# Minibinder substitutions against a Bacillales DNA starvation/stationary phase protection protein

The target was a DNA starvation/stationary phase protection protein from Bacillales.

Target sequence: MAIEHAHSHRHPEESAAITLNHLVANLGVLYVKLHQYHWHVKGPHFFTLHAKFEELYNDTTGYFDSFAERLLQLGERPYSTLQEFNEHAFIKEEVYQQEIHADKMVEDLVNDYRAIRDYTVKGIELAGNEGDTVTEDMLIEYKNNLDFQLWNLQAYLGKDATEGE

Starting binder: GLEEARRGLIEEMVEDGLSRAEAERRAQRVLDRVRRRAALEGPEAMTDESLLHRFQMAGSKLMAEVLKAAEARARSSRSGRRSRRR

This is the structural model for those sequences.
């Protein structure tokens, strides 16, 4: 929400295609971030979280590919370099220099997934307004998946799905 | 160590809803497979460090299967009926 107000005061580039491309960038960053957590997680829930982060980056890879290919179907050029991902992503990553508690990894992912979900909801509205029913359907399905993943991550933290919204 | 890792895997599966007996059986099967495969590869694979690492990786794959089954049950409950996980 705040990101879009900062960038979208009379922004000429609001469209479903722009949303898809920003999702491509963010999923590129998220893919790396999920690997970082997968590699470094320690603690009494190692087996669960090591497996869950892998499941999540495989899930992320699927949507990453689908959105990039949808852009091509629309005649648009997907971002496809690490530089482009870094320039257009709004989720943040950090060099792993100190141990991060497993719960903090999951909390950070909840924040990232919420930001991506909110941006996806904006994309659903834009695609609908443009009559792009295929992109709209793709983004609705992704939103459903994001809601499911958020529920699971919050449950790990002992929280209801919408706690902290 | 390896015994601590085996017990940890069991506890995580129990936390996810498996009976302790089933969790113990699955964890032991993973351990037996890890030892058997390491023995076939030779002495370098049979060190405590190598066996622990191999068990951690194989145990995580088992846990991935457990989590995938739980997610499938949770997704099917969203078809408009009450949850059946209880």
């Amino acid at each position: 929400m705040a990101i879009e107000h900062a960038h979208s005061h009379r922004h000429p580039e609001e469209s479903a295609a722009i949303t898809l491309n920003h999702l491509v960038a963010n999923l590129g960053v998220l893919y790396v971030k999920l690997h970082q957590y997968h590699w470094h997680v320690k603690g009494p829930h190692f087996f669960t979280l090591h497996a869950k982060f892998e499941e999540l980056y495989n899930d992320t890879t699927g949507y990453f590919d689908s959105f990039a290919e949808r852009l091509l179907q629309l005649g648009e050029r997907p971002y496809s370099t690490l530089q482009e991902f870094n320039e257009h992503a709004f989720i943040k990553e950090e060099v792993y220099q100190q141990e991060i508690h497993a719960d903090k990894m999951v909390e950070d992912l909840v924040n990232d997934y919420r930001a991506i979900r909110d941006y996806t909801v904006k994309g659903i509205e834009l695609a609908g307004n443009e009559g792009d029913t295929v992109t709209e359907d793709m983004l609705i399905e992704y939103k459903n998946n994001l809601d499911f993943q958020l529920w699971n991550l919050q449950a790990y933290l002992g929280k209801d799905a919408t706690e902290g919204e | 160590g390896l015994e601590e890792a085996r017990r940890g895997l069991i506890e995580e599966m129990v936390e996810d809803g498996l009976s302790r007996a089933e969790a113990e059986r699955r964890a032991q099967r993973v351990l037996d497979r890890v030892r058997r495969r390491a023995a076939l590869e030779g002495p370098e694979a049979m060190t405590d460090e190598s066996l622990l690492h191999r068990f951690q990786m194989a145990g995580s794959k088992l846990m991935a299967e457990v989590l995938k089954a739980a997610e499938a049950r949770a997704r099917s409950s969203r078809s408009g009926r009450r949850s059946r996980r209880r």

All structures and binding effects described here were computed by a prediction model, and none was measured in the laboratory.

## The His45–Ala51 segment and Lys52

The first mutant was E12L/E15H/S60L/M63Y. Binder Glu12 had packed against target His45, Phe47 and Thr48, hydrogen bonding to the backbone of Phe46, Phe47 and Thr48 and to the Thr48 side chain. Binder Glu15 had hydrogen bonded to target His45, Ser60 had met target His50 and the Ala51 backbone, and Met63 had rested on target Phe47 and Thr48.

The combination was predicted to be harmful, and the binder could no longer be placed reliably. Leucine cannot reproduce the hydrogen bonds of Glu12, which may have mattered, but no single substitution could be blamed.

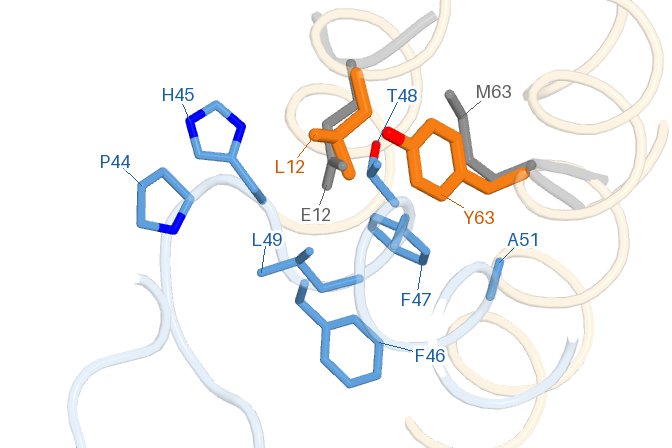
E12L and M63Y, laid onto the earlier pose near target His45, Phe47 and Thr48, with old side chains in gray, new ones in orange and target residues in blue. Dashes in these pictures mark polar contacts in a single prediction; the description keeps to bonds found in a majority of the models.

E71A shortened a glutamate on binder helix 3 that had formed a salt bridge with target Lys52 and packed against Phe148, while lying near the like-charged Glu55. Predicted affinity fell, and the docking became uncertain. The salt bridge and packing were probably worth more than any relief from repulsion.

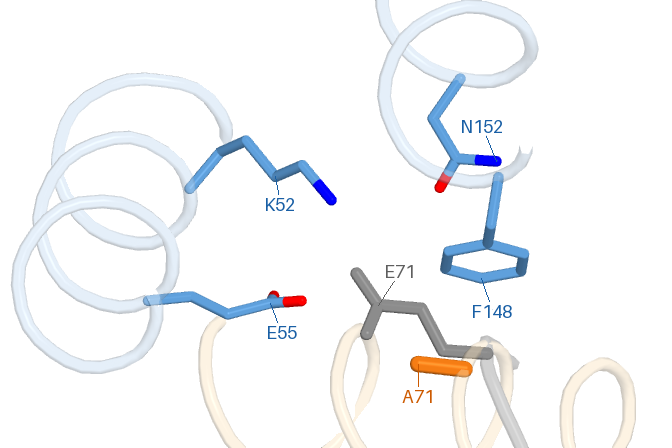
E71A with target Lys52, Glu55 and Phe148.

## Positions away from the interface

R85E reversed a charge in the binder's C-terminal tail, where arginine had made no lasting contact with the target. The substitution was predicted to be neutral. Glutamate found no partner either, so the starting design remained the baseline.

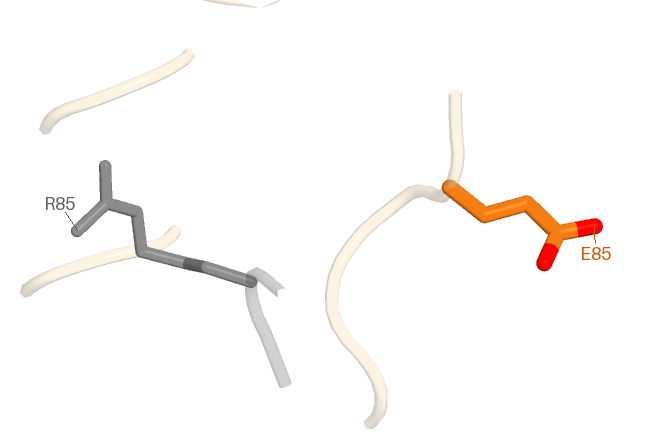
R85E, with the old binder laid onto the new pose and no target residue near enough to draw.

R6F put an aromatic ring on binder helix 1, replacing an arginine that had not engaged the target. Computed binding stayed about level, and the substitution was not kept. The ring also stayed clear of the target, which presumably left it nothing to contribute.

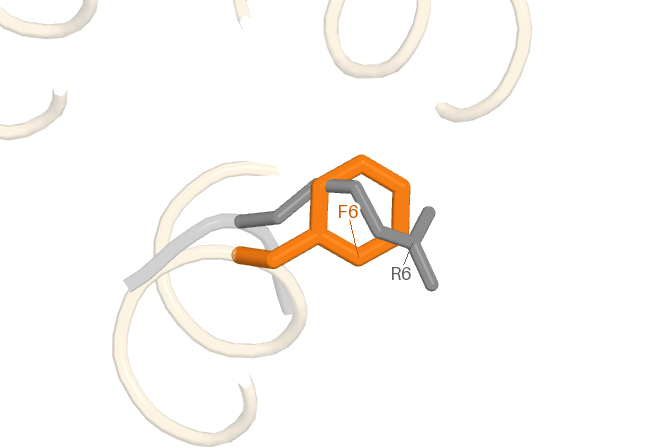
R6F, with no target residue within drawing range.

## Around Phe47 and along binder helix 3

F55G removed the ring of binder Phe55, which had packed against target Phe47. The predicted effect was negative, with no dependable binding mode left. Losing the aromatic contact was a likely cause, and glycine may also have loosened helix 3.

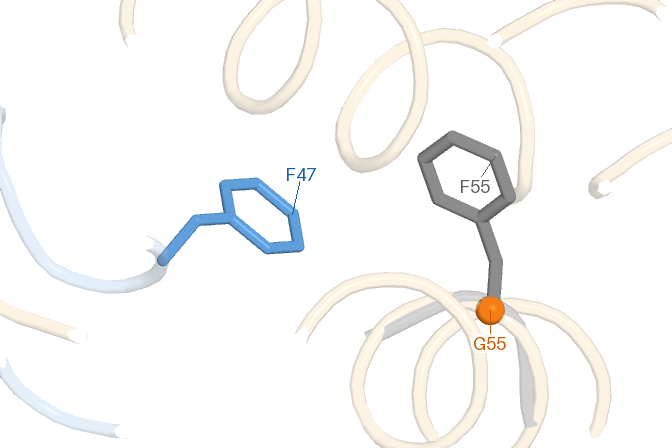
F55G laid onto the earlier pose beside target Phe47.

L9F enlarged another neighbor of target Phe47, the Leu9 that met it from binder helix 1. This was predicted to be deleterious, and the model could not settle on a complex. The space may have suited a branched aliphatic side chain better than a larger, rigid ring.

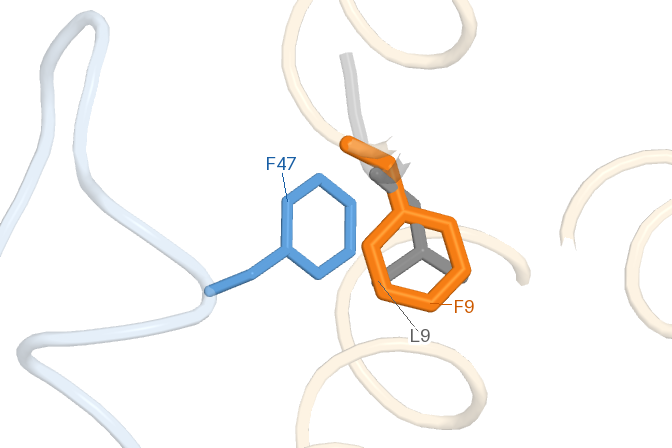
L9F next to target Phe47.

E71R placed a positive charge where binder Glu71 had paired with target Lys52, close to Glu55 and Phe148. Computed binding went down, and the binder's position became unclear. Arginine might have paired with Glu55, but it would also have faced the positive Lys52. Together with E71A, this suggested that the acidic side chain was valuable.

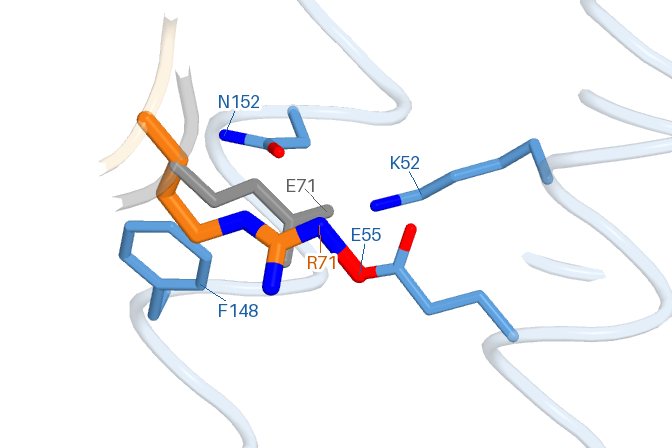
E71R among target Lys52, Glu55 and Phe148.

A64F added bulk on binder helix 3, where alanine had only grazed target Ala51. The mutant was predicted to be harmful and gave no trustworthy pose. A wide, stiff ring may have been hard to fit against the target helix.

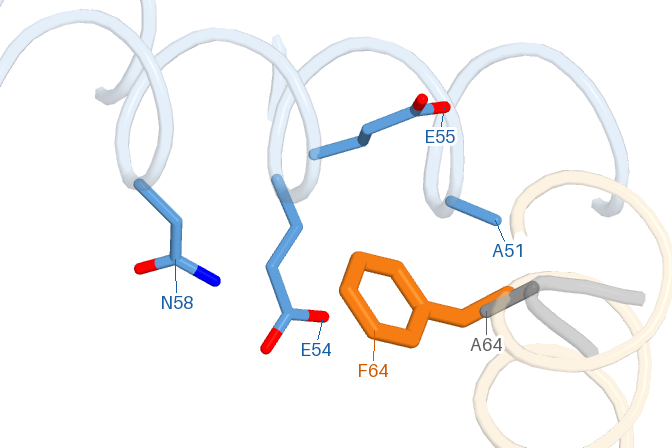
A64F facing target Ala51, Glu54 and Glu55.

G59L introduced a side chain at a helix 3 glycine that had made only marginal contact with target Phe47. Predicted affinity dropped, and the arrangement of the two proteins was left in doubt. Binder Gly59 lay between Phe55 and Met63, so leucine may have crowded the space in which they held the target's ring.

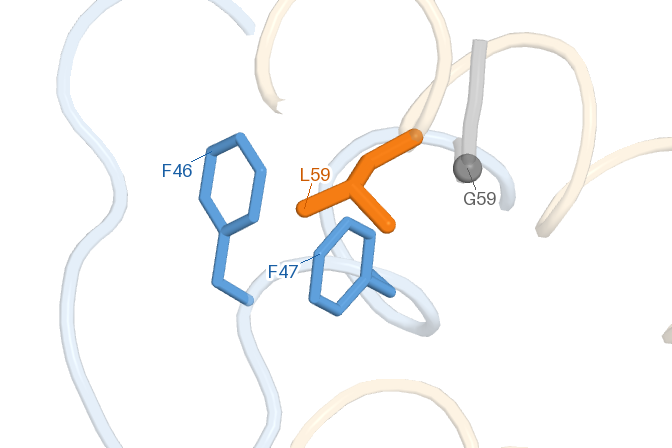
G59L laid onto the earlier pose near target Phe46 and Phe47.

G8Q replaced a glycine on binder helix 1 that had likewise just brushed target Phe47. The substitution was predicted to be beneficial, and it became part of the baseline. Gln8 hydrogen bonded to the backbone of target Gly43 and Pro44 and packed against Pro44 and Phe47. Its length and amide tip probably let it serve both the polar loop and the neighboring ring.

Elsewhere, binder Ser60 gained a hydrogen bond to target His50, Met63 traded target Thr48 for Ala51, and Arg78 left target Phe148.

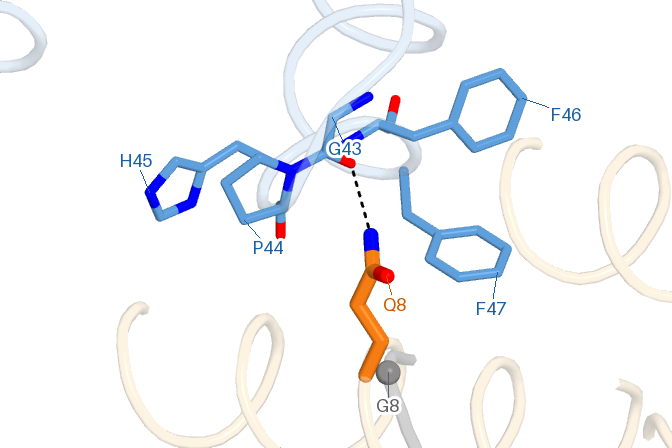
G8Q beside target Gly43, Pro44 and Phe47.

## The Asn145–Phe148 patch

R75A truncated an arginine on binder helix 3 that, in the new baseline, hydrogen bonded to target Asn145 and lay against Phe148. The predicted effect was negative. Ala75 kept neither contact, suggesting that the position needed a long side chain to reach this patch and benefited from a hydrogen-bonding tip.

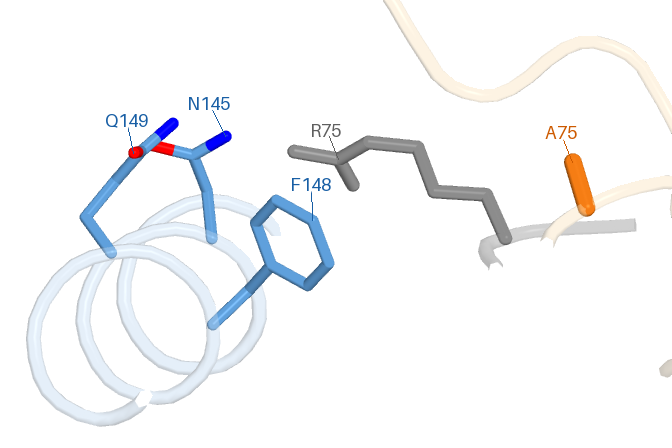
R75A near target Asn145, Phe148 and Gln149.

## Phe46, Thr48 and the adjoining helix face

Q56M exchanged a helix 3 glutamine that had been packing against target Phe46 and Phe47. Predicted affinity rose, and the mutant became the baseline. Met56 touched the same rings, while binder Met63 lost its contact with target Ala51. The contacts alone did not explain the gain, but a nonpolar side chain of similar length plausibly suited the aromatic surface better than an amide.

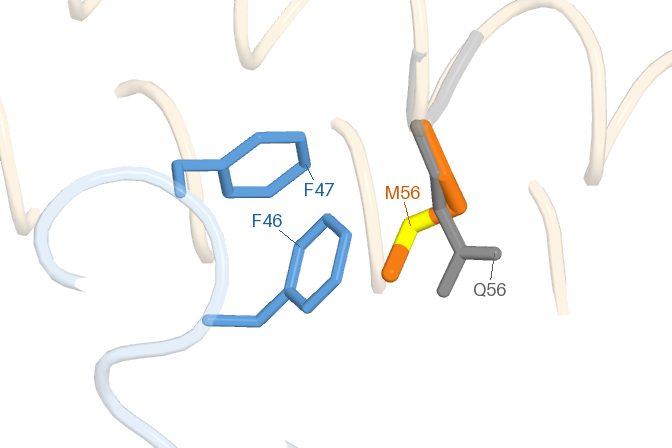
Q56M against target Phe46 and Phe47.

A5L/R35L/A39R/A64M changed all three binder helices. Ala5 had lightly touched target Phe47 and Ala64 had skimmed target Ala51, while Arg35 and Ala39 on helix 2 had made no steady contact. The set was predicted to be helpful and was carried forward whole.

Binder Leu5 now packed against target Phe47, and Met64 lay across target Ala51, Glu54 and Glu55. Leu35 and Arg39 remained off the interface. Binder Met63 regained target Ala51 and Glu71 re-formed its salt bridge with Lys52, whereas Met56 lost target Phe47, Met57 lost Phe46 and Leu67 lost Thr48. The added packing at positions 5 and 64 was a plausible explanation, although neither substitution was tested alone. Flexible methionine may have followed a surface that phenylalanine could not.

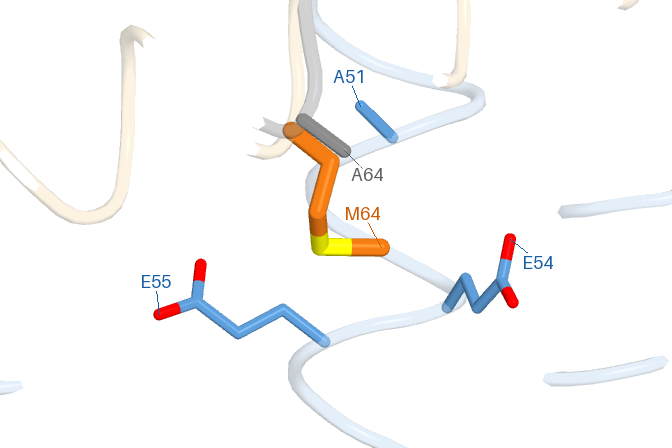
A64M alongside target Ala51, Glu54 and Glu55.

D16N removed the charge from an aspartate on binder helix 1 that had no consistent target partner. Computed binding went up, and the substitution joined the baseline. Asn16 hydrogen bonded to target Thr48. Unlike a carboxylate, an amide can donate as well as accept hydrogen bonds, which may have suited the threonine. It may also have been easier to accommodate beside binder Glu12.

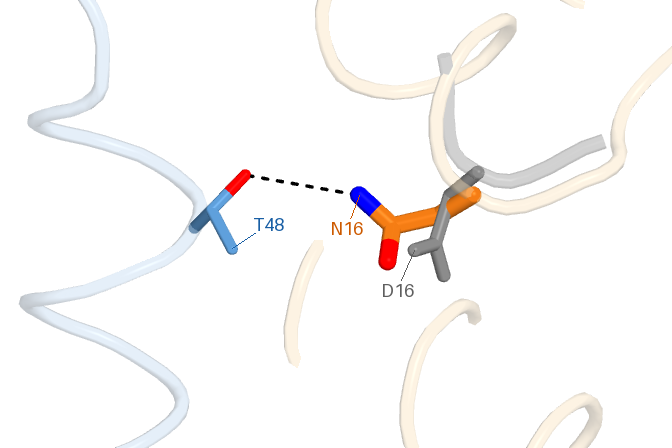
D16N near target Thr48.

## Binder helix 2

R33Q neutralized a helix 2 arginine that had stayed away from the target. It was predicted to be harmless but offered no clear gain, so the baseline was unchanged. Gln33 made no persistent contact either, consistent with a position outside the binding face.

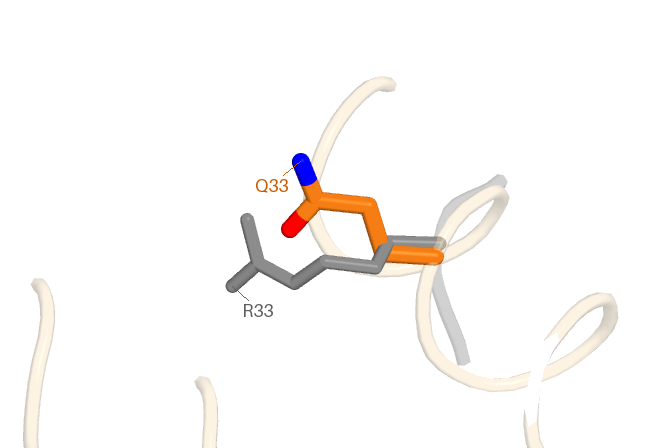
R33Q, with no target residue close enough to appear.

## The Gly43–Thr48 segment, His50 and Phe148

Q8W/E12W/N16S/M64N altered both contacting helices. Binder Gln8 had bonded to the target backbone at Gly43 and Pro44, and Glu12 to the backbone from Phe46 to Thr48, with both also packing against Phe47. Binder Glu12 and Asn16 had hydrogen bonded to target Thr48, and Met64 had covered target Ala51 and Glu54.

Predicted affinity fell sharply, and no credible complex emerged. The tryptophans probably crowded this segment while disrupting its hydrogen bonds, though the shorter side chains at positions 16 and 64 could also have contributed.

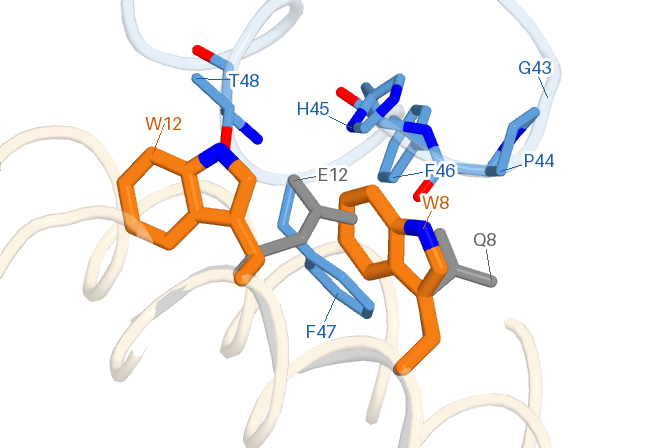
Q8W and E12W laid onto the earlier pose along target Gly43 to Thr48.

F55Y/S60T/R75K/R78N made mostly conservative changes. Binder Phe55 had packed against target Phe47, Ser60 had touched and hydrogen bonded to target His50, and Arg75 had engaged target Asn145 and Phe148. Binder Arg78 no longer had a steady partner.

The mutant was predicted to be deleterious and was set aside. Tyr55 only grazed target Phe47. Thr60 packed against target His50 and Ala51 without the hydrogen bond, and Lys75 kept target Phe148 but lost Asn145. Asn78 made no lasting contact. Weaker ring packing and the missing hydrogen bonds probably added up, but their shares could not be separated.

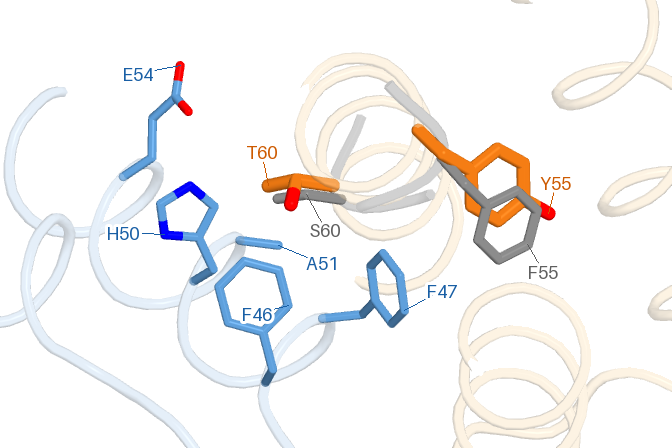
S60T and F55Y near target Phe47, His50 and Ala51.

## The resulting design and the target's preferences

The best design was A5L/G8Q/D16N/R35L/A39R/Q56M/A64M. It was predicted to bind far better than the starting binder, with a confidently modelled interface.

Final binder: GLEELRRQLIEEMVENGLSRAEAERRAQRVLDRVLRRARLEGPEAMTDESLLHRFMMAGSKLMMEVLKAAEARARSSRSGRRSRRR

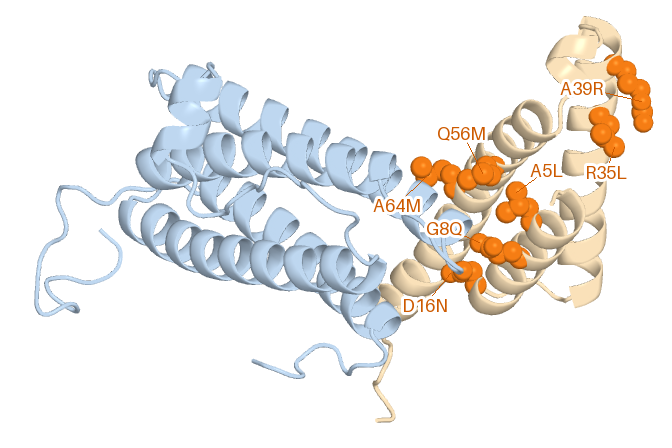
The whole final complex, with the target in pale blue, the binder in pale orange and side chains that differ from the start as orange spheres.

The predictions favored a close-fitting nonpolar surround for target Phe47, supplied by binder Leu5, Leu9, Phe55 and Met63, with glycine leaving room at position 59. Methionine was preferred to glutamine at binder position 56, against target Phe46. Binder Met64 covered target Ala51 and Glu54, although its support, like that of Leu5, came only from combined substitutions.

Around this core, the predictions favored polar side chains matched to specific partners. Binder Gln8 and Glu12 bonded to the target backbone between Gly43 and Thr48, Asn16 to the Thr48 side chain, and Ser60 to His50. The case for Gln8 and Asn16 rested on single substitutions, while Glu12 and Ser60 were only changed in groups. Farther along helix 3, the preferred residues were glutamate at position 71 for target Lys52 and arginine at position 75 for target Asn145 and Phe148.

The changes to avoid, according to the predictions, were phenylalanine at binder position 9 or 64, leucine at 59, removal of the ring at 55, loss or reversal of the charge at 71, and truncation at 75. Large hydrophobic replacements for Gln8 and Glu12 also looked risky. Substitutions at binder positions 6, 33 and 85 made little computed difference. Overall, the models favored snug packing around the target's Phe46 and Phe47, with the neighboring hydrogen bonds and the Lys52 salt bridge kept intact.